# Mutating a minibinder against an SsuA/THI5-like domain-containing protein

The target, an SsuA/THI5-like domain-containing protein from Bacteria candidate phyla: MRVSVVEPFHSVFYTPHYVALHLGHFADAGLEVDTRTGSGSTSTTRALIDGSAQVCLGGLMRSLDLADRGGRLLPHFAGVNSRNGFFLISRQPRPSFAWSEVVGRTVISFTGAPTPYQSMLTVLRRAGVDPARVAFVRDLAPVDAVAAFRSGRGDFIEVGQPTAEVLLDEGFHLAVSMGDATGPVPFSSYMTTPDRLRRDPELIVAFTRAVHRAQTWIATHDAKALTEVIAPSFADIPRAVCERAVGRYLAQGTWARDPLLRQPGYEYLVAIRTSSTRRWPSARCKRRRRAPSADALAAVGALRRSANRDRRDGRAGGALELQRLDDERELVHALGHQLVELQVLEDVNTVHDQENLVAG

The starting binder, 86 residues long: VPESARNLSPAERAAVERSAARYARKIRAARSSEEIMDLIEEFIFESDFNRDHFFYFYDELLERLRDSSDETRAAVRYTKEIEFGV

Folding the sequences together gives this model.
């Protein structure tokens, strides 16, 4: 089965995808995966909707935010990154970096997805720093942002890998890992459309199994082994730079150890969204701070249905272990819970209703 | 009052109208359909607006772009379809 996958930007942050690709895990699952890079998280969403891609990588935040505001549902089905994968690079050495050091300074943001910026706002507020005191540059595409920083603009830049390691080789400095500063969070995952889940759930299961095999392999190998496997997709990057980037992600525990998207992770991701500044005040329209909407949580199938299923099922509900995901029946069972939360299995009665209409 | 604005206060309508004017100018300066779509989607995710504000925003934006090319107007409408399913 052919599957077109779009990533929002090309980075070793998506190493698990490339491990699954280059070790043949997708092929072993009966999937012929074609991977391409879009122009940010917006272009990957467009590719899903127009049908040029069946799966894309992206941040869960975009889907949660849009669903919370009455937009389109984009279900997420397999976790990839369990930490923020971005780094704050400084022009000057900052060996004891404190967030107060960005006050009155220029920070060039990453604009390829919304979550890195929103995470930084959350971290700033938790450190007692008002984000309004920081001069954010948010109107540059990632390539232009890096070029501007190299040319002398800004005091800091937020970048992913391998760009962070490249900038370090150029004499810039690591101020802070956003993965450490943000802590564990389901930062990116694979997503699809509700129609894809209904029409071809076996594709989603096969894809997720291949991703899980990659995650299991990654858990038992070092940065050198990972770098060797993914090198065909990163040939433009010096091997030593790629290995340092991969090694930094491994040491942080950046990549999810299994594909499951668990309720506490969703709750934290929602908290990050809620604490990001909604700067347009309207007494009639919105409160400045809001609890997560029940509709947003229901739209991505995360929190309420997982909690209810755990209480009702009792046996599987508290822990989904890796050995359960190694068995095909267990993988289908675990994805069945996610598919119910994404409303795929809720449409079984729709088939019955369609049969009644035809009979009338 | 237009259908898309009926649940908005006068202050909310004015805020949407200011945004629509600003983005009409940005869209007229854009060099491709993809740049147009990126501008609108950046606005969606940076604003504090909800569905009613965005639907009024689209109505106002398309009116301000009524003399723009069919390609420009199609790109704007497509972002509404992508993000809101309508």
């Amino acid at each position: 089965m052919r599957v077109s996958v779009v990533e929002p930007f090309h980075s070793v942050f998506y190493t698990p995808h490339y491990v699954a690709l280059h070790l043949g895990h997708f092929a072993d699952a009966g999937l012929e995966v074609d991977t391409r890079t879009g122009s940010g998280s917006t272009s990957t969403t467009r590719a899903l909707i127009d049908g040029s891609a069946q799966v894309c990588l992206g941040g869960l935040m975009r889907s949660l935010d849009l669903a919370d505001r009455g937009g389109r549902l984009l279900p997420h089905f397999a976790g990839v990154n369990s930490r923020n994968g971005f780094f704050l690079i400084s022009r000057q050495p900052r060996p004891s970096f404190a967030w107060s050091e960005v006050v009155g300074r220029t920070v060039i943001s990453f604009t390829g997805a919304p979550t890195p910026y929103q995470s930084m706002l959350t971290v700033l507020r938790r450190a007692g720093v008002d984000p309004a005191r920081v001069a954010f540059v948010r109107d540059l595409a990632p390539v232009d942002a890096v070029a501007a920083f190299r040319s002398g603009r800004g005091d800091f830049i937020e970048v992913g890998q391998p760009t962070a390691e490249v900038l370090l080789d150029e004499g810039f400095h690591l101020a802070v890992s956003m993965g450490d500063a943000t802590g564990p969070v389901p930062f990116s995952s694979y997503m699809t459309t509700p129609d894809r889940l209904r029409r071809d759930p076996e594709l989603i299961v096969a894809f997720t199994r291949a991703v899980h095999r990659a995650q299991t392999w990654i858990a038992t190998h070092d940065a050198k082994a990972l770098t060797e496997v993914i090198a065909p997709s990163f040939a433009d990057i010096p091997r030593a730079v790629c290995e340092r980037a991969v090694g930094r992600y491994l040491a942080q525990g950046t990549w999810a150890r299994d594909p499951l998207l668990r309720q506490p992770g969703y709750e934290y991701l929602v908290a990050i969204r809620t604490s990001s500044t909604r700067r347009w005040p309207s007494a009639r329209c919105k409160r400045r701070r809001r609890a997560p909407s029940a509709d947003a949580l229901a739209a991505v199938g995360a929190l309420r249905r997982s909690a209810n299923r755990d209480r009702r099922d009792g046996r599987a509900g508290g822990a989904l272990e890796l050995q359960r995901l190694d068995d095909e029946r267990e993988l289908v069972h675990a994805l069945g819970h996610q598919l119910v939360e994404l409303q795929v299995l809720e449409d079984v009665n729709t088939v019955h209703d369609q049969e009644n209409l035809v009979a009338g | 009052v237009p259908e898309s604005a009926r649940n908005l206060s006068p202050a909310e309508r004015a805020a949407v109208e200011r945004s629509a004017a600003r983005y009409a100018r940005k869209i007229r300066a854009a060099r491709s359909s993809e740049e147009i779509m990126d501008l609108i989607e950046e606005f969606i995710f940076e604003s504090d607006f909800n569905r009613d504000h965005f639907f009024y925003f689209y109505d106002e934006l398309l009116e301000r772009l009524r003399d723009s090319s069919d390609e420009t107007r199609a790109a704007v409408r497509y972002t509404k379809e992508i993000e809101f399913g309508v």

The site is rich in arginine. Binder helix 2 forms salt bridges with target Arg46 and Arg138, and the following loop hydrogen-bonds through its backbone to target Arg69. Binder helix 4 lies against target Ile49, Leu66 and Gly70 through Arg72. All structures and binding effects here are predictions, not measurements, and may be mistaken.

## A15V, E46P and F84Y

Q: How do A15V, E46P and F84Y affect the starting design?

A: They are computed to be unfavorable and are dropped. Originally, binder Ala15 touches target Trp280, binder Glu46 pairs with target Arg138, and binder Phe84 rests on target Leu66, Gly70 and Gly71. The variant cannot be placed reliably, so its contacts are unknown. Proline removes a charge and may distort helix 2, but any of the mutations could contribute.

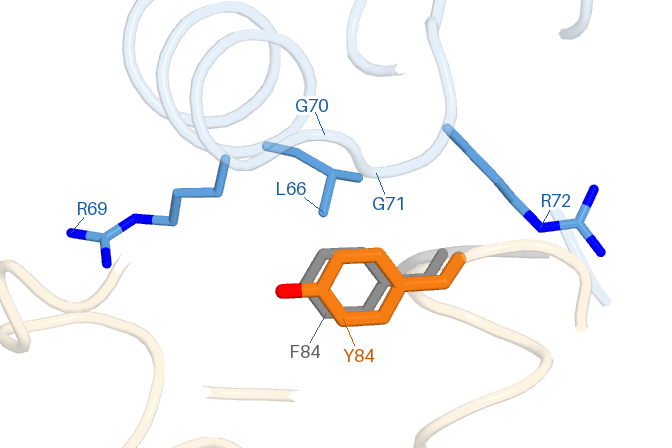
F84Y, with the old side chain gray, the new one orange, and target Leu66 and Arg69 through Arg72 blue. These views use one predicted model apiece and draw its polar contacts as dashes; the discussion ignores those that don't recur across predictions.

## F49L and F84H

Q: What happens when F49L and F84H replace two phenylalanines?

A: The pair is computed to be strongly unfavorable, and the start remains the running best. There, binder Phe49 leans on target Trp280 and binder Phe84 covers target Gly70 and Gly71. No dependable pose emerges for the variant. Leucine and the more polar histidine may match these flat surfaces less well.

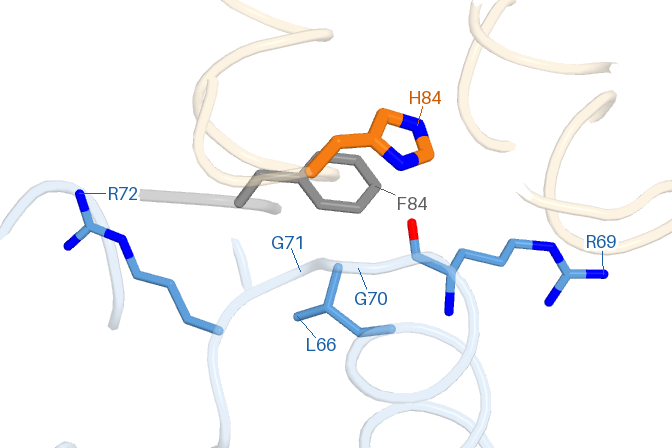
F84H with target Leu66, Gly70 and Gly71.

## E83Y and V86F

Q: What about adding aromatic rings with E83Y and V86F?

A: The effect is computed to be about neutral, so neither is kept. Binder Tyr83 loses glutamate's salt bridge to target Arg62 but adds packing on target Ile49 as the pose shifts, possibly an even trade. Binder residue 86 makes no lasting contact in either form.

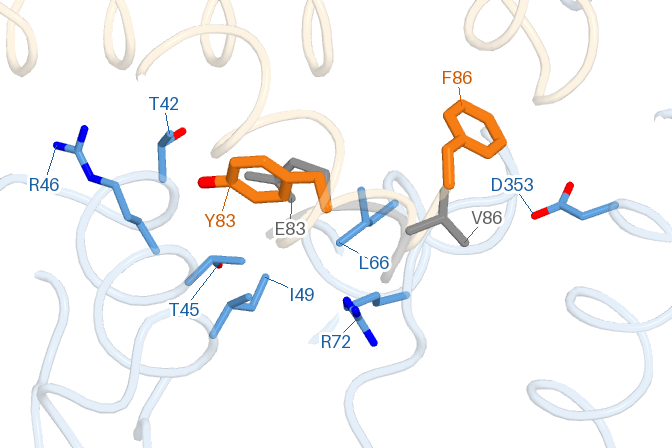
E83Y and V86F, the old binder overlaid on the new pose, with target Ile49, Leu66 and Arg72.

## E42Q

Q: Does removing a charge with E42Q matter?

A: It is computed to be favorable, giving a new running best. Binder Glu42 has no steady partner, and Gln42 only grazes target Thr111, which hardly explains the gain. The pose shifts, however: binder Ser47 and Asn50 reach target Arg278 and Pro281, respectively, while binder Phe45 leaves target Arg62. The benefit may be indirect.

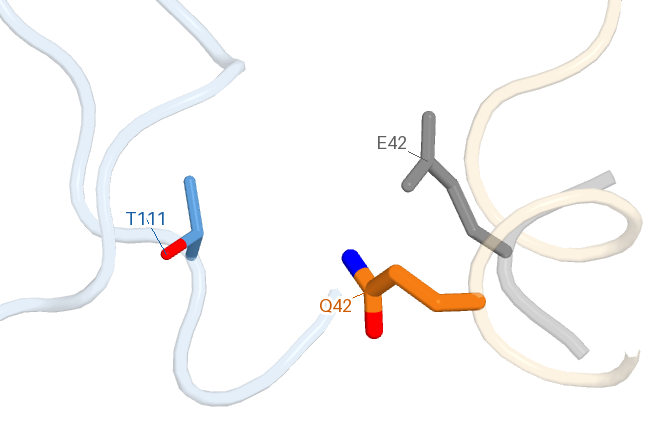
E42Q with target Thr111.

## N50W, E83Q and F84V

Q: How does the running best respond to N50W, E83Q and F84V?

A: This variant is computed to be strongly unfavorable and is discarded. Beforehand, binder Asn50 touches target Pro281, binder Glu83 pairs with target Arg62 and Arg69, and binder Phe84 lies on that same Arg69. The new pose is too uncertain to read. Added bulk, lost charge and the missing ring are all possible causes.

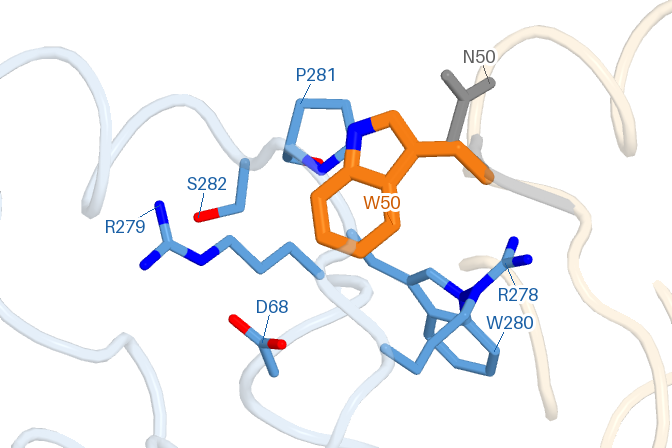
N50W, overlaid on the earlier pose, with target Asp68, Trp280 and Pro281.

## E34K, E41D and E81D

Q: What follows when E34K reverses a charge while E41D and E81D shorten two acids?

A: The combination is computed to be strongly unfavorable, so the glutamates stay. Binder Lys34 loses the salt bridge to target Arg46, and binder Asp81 loses the one to target Arg72. Binder Asp41 still pairs with target Arg46. Poorer charge matching at this basic site is a plausible explanation.

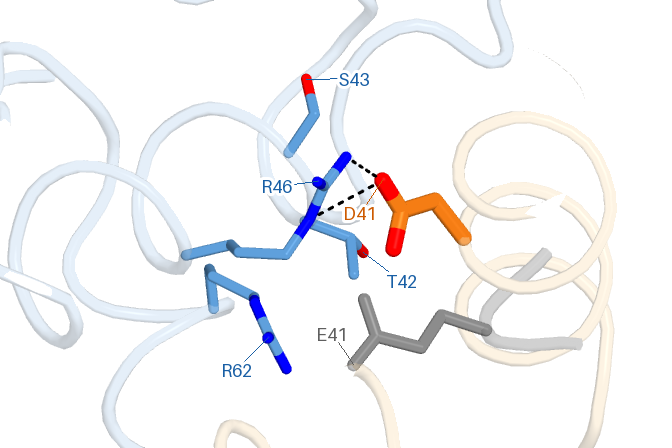
E41D with target Thr42, Ser43, Arg46 and Arg62.

## D48E, Y78F and E81I

Q: Where do D48E, Y78F and E81I lead?

A: Together they are computed to be strongly unfavorable, and none is retained. Binder Glu48 adds a backbone hydrogen bond with target Trp280, and binder Phe78 settles against target Ile49. Binder Ile81, however, cannot keep the salt bridge to target Arg72, and binder Ser47 and Asn50 lose their contacts with target Arg278 and Pro281. These losses may outweigh the gains.

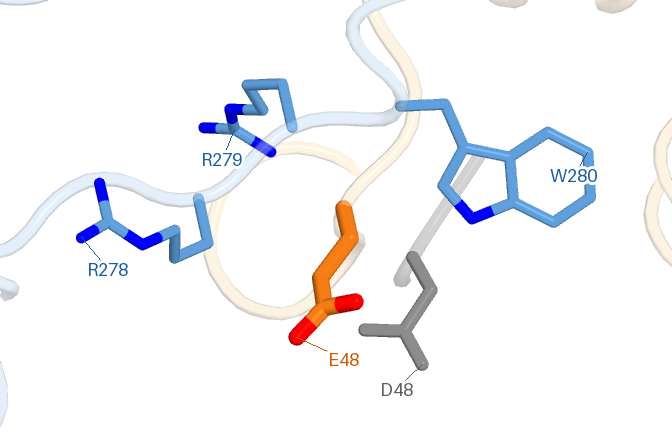
D48E with target Arg278, Arg279 and Trp280.

## E17R

Q: What does the charge reversal E17R do in helix 1?

A: It is computed to be roughly neutral, leaving the running best unchanged. Neither glutamate nor arginine at binder position 17 engages the target steadily, which probably explains the indifference.

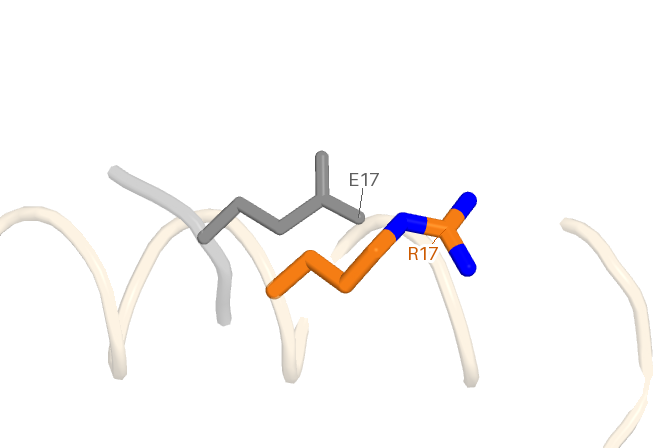
E17R, with no target residue close enough to draw.

## I82F

Q: How does a larger hydrophobic side chain, I82F, fare?

A: The mutation is computed to be unfavorable and is set aside. Binder Ile82 sits against target Arg46, Ile49 and Arg72. Phe82 keeps these and adds target Thr45 and Leu66, while binder Asn50 leaves target Pro281. The ring may be too bulky here, despite touching more.

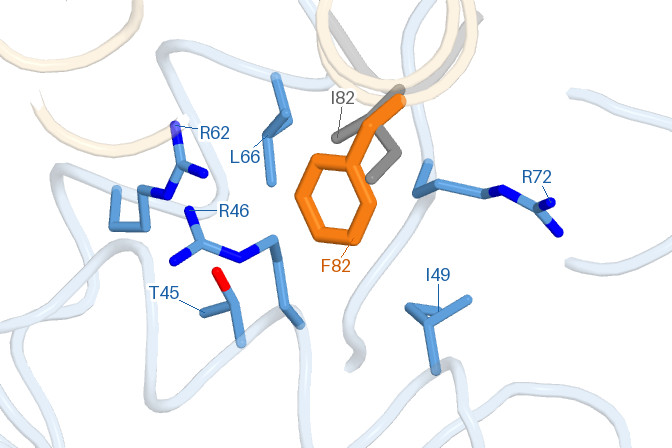
I82F with target Thr45, Arg46, Ile49, Leu66 and Arg72.

## I44V, N50L and F54V

Q: What comes of I44V, N50L and F54V?

A: The set is computed to be strongly unfavorable, and the running best stands. Binder Val44 trades packing on target Arg69 for a backbone hydrogen bond. Binder Leu50 gives up target Pro281 and, like Val54, only brushes the target. The pose moves, separating binder Met37 from target Arg46, so lost packing may be the cost.

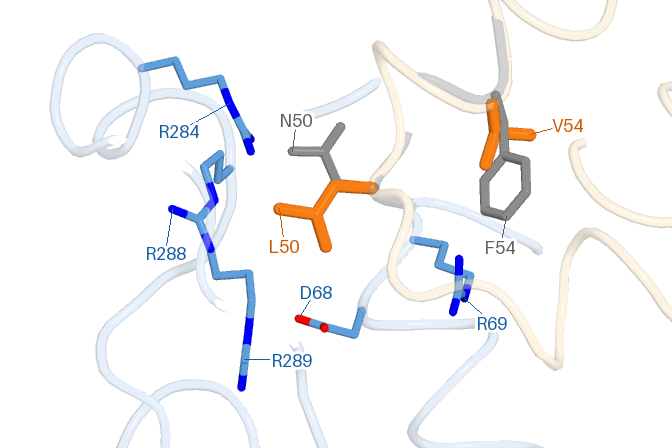
N50L and F54V, the old binder overlaid on the new pose, with target Asp68, Arg69 and Arg284.

## E34D, I82V and E83M

Q: What is the effect of combining E34D, I82V and E83M?

A: They are computed to be favorable and join E42Q in the running best. Binder Asp34 keeps the salt bridge to target Arg46, and binder Val82 fits against target Thr45 and Arg46. Binder Met83 exchanges salt bridges with target Arg62 and Arg69 for packing on target Leu66, which binder Phe45 also reaches in the shifted pose. Better nonpolar fit may compensate for the lost charge, though no single mutation can be credited.

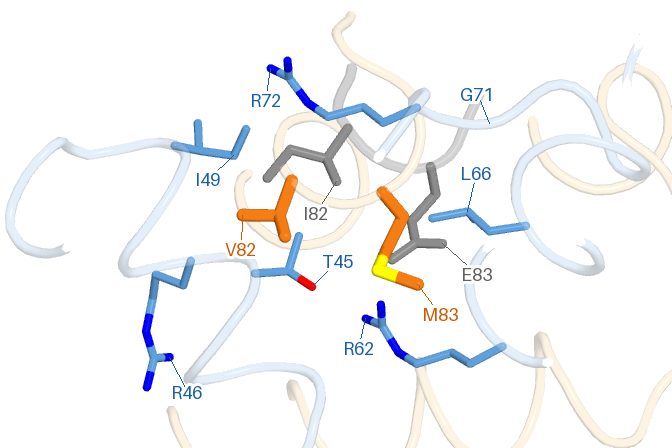
I82V and E83M with target Thr45, Arg46, Arg62, Leu66 and Arg72.

## E17R, F55L and V82I

Q: How does a variant with E17R, F55L and V82I compare?

A: It is computed to be strongly unfavorable and is not adopted. As the pose shifts, binder residue 82 moves from target Thr45 and Arg46 to Ile49 and Asp50, and binder Met37 leaves target Arg46. Binder residues 17 and 55 have no steady target contact before or after. Since E17R alone is about neutral on the earlier design, suspicion falls on extra bulk at 82 or an effect of Leu55 on the binder's fold.

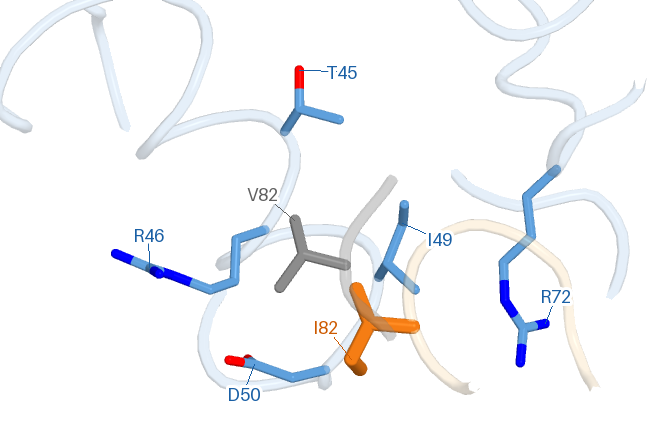
V82I with target Thr45, Arg46, Ile49 and Asp50.

## D38N and V86A

Q: What do D38N and V86A bring?

A: The pair is computed to be favorable, and both are carried forward. Binder Asp38 only skims target Ser39 and Thr42, whereas Asn38 hydrogen-bonds to the Ser39 backbone. Binder Asp34 also gains a hydrogen bond to that serine, and binder Glu46 meets target Tyr117. An amide can donate hydrogen bonds and may suit this spot better, though binder Ala86, with no steady contact, could help indirectly.

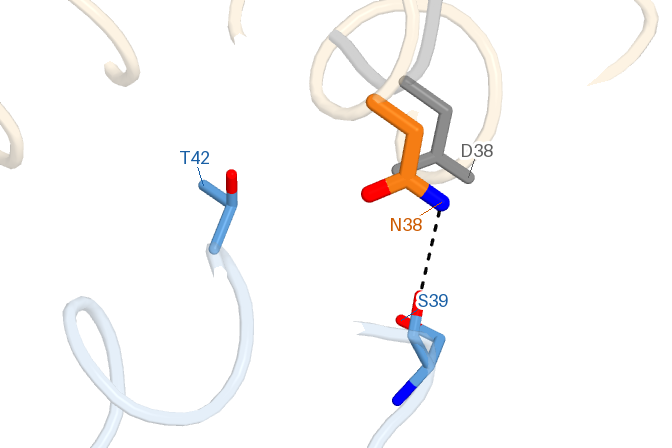
D38N with target Ser39 and Thr42.

## The resulting design

The overall best carries E34D, D38N, E42Q, I82V, E83M and V86A. It is computed to be far more favorable than the start, with a confidently predicted interface.

Its sequence: VPESARNLSPAERAAVERSAARYARKIRAARSSDEIMNLIEQFIFESDFNRDHFFYFYDELLERLRDSSDETRAAVRYTKEVMFGA

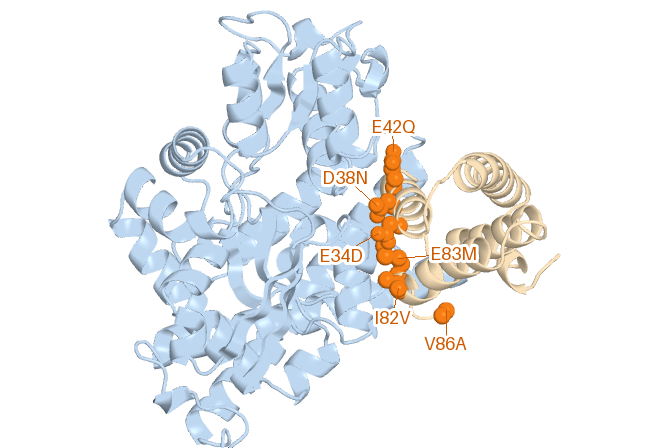
The final complex, with the target pale blue, the binder pale orange and the changed side chains as orange spheres.

## What this target wants

The predictions favor acids at binder positions 34, 41 and 46, facing target Arg46, Arg62 and Arg138, respectively. They favor neutral amides at 38 and 42, bonding to the target backbone. Binder Phe45 supplies broad packing around target Leu66, while the neighboring binder backbone holds target Arg69.

In binder helix 4, the preferred pattern is Glu81, a compact Val82, a flexible, nonpolar Met83 and an aromatic Phe84, with backbone hydrogen bonds to target Arg72. The predictions argue against phenylalanine at binder position 82. They also discourage lysine at 34 and replacing Asn50, Glu81 or Phe84, although that evidence comes only from combined mutations.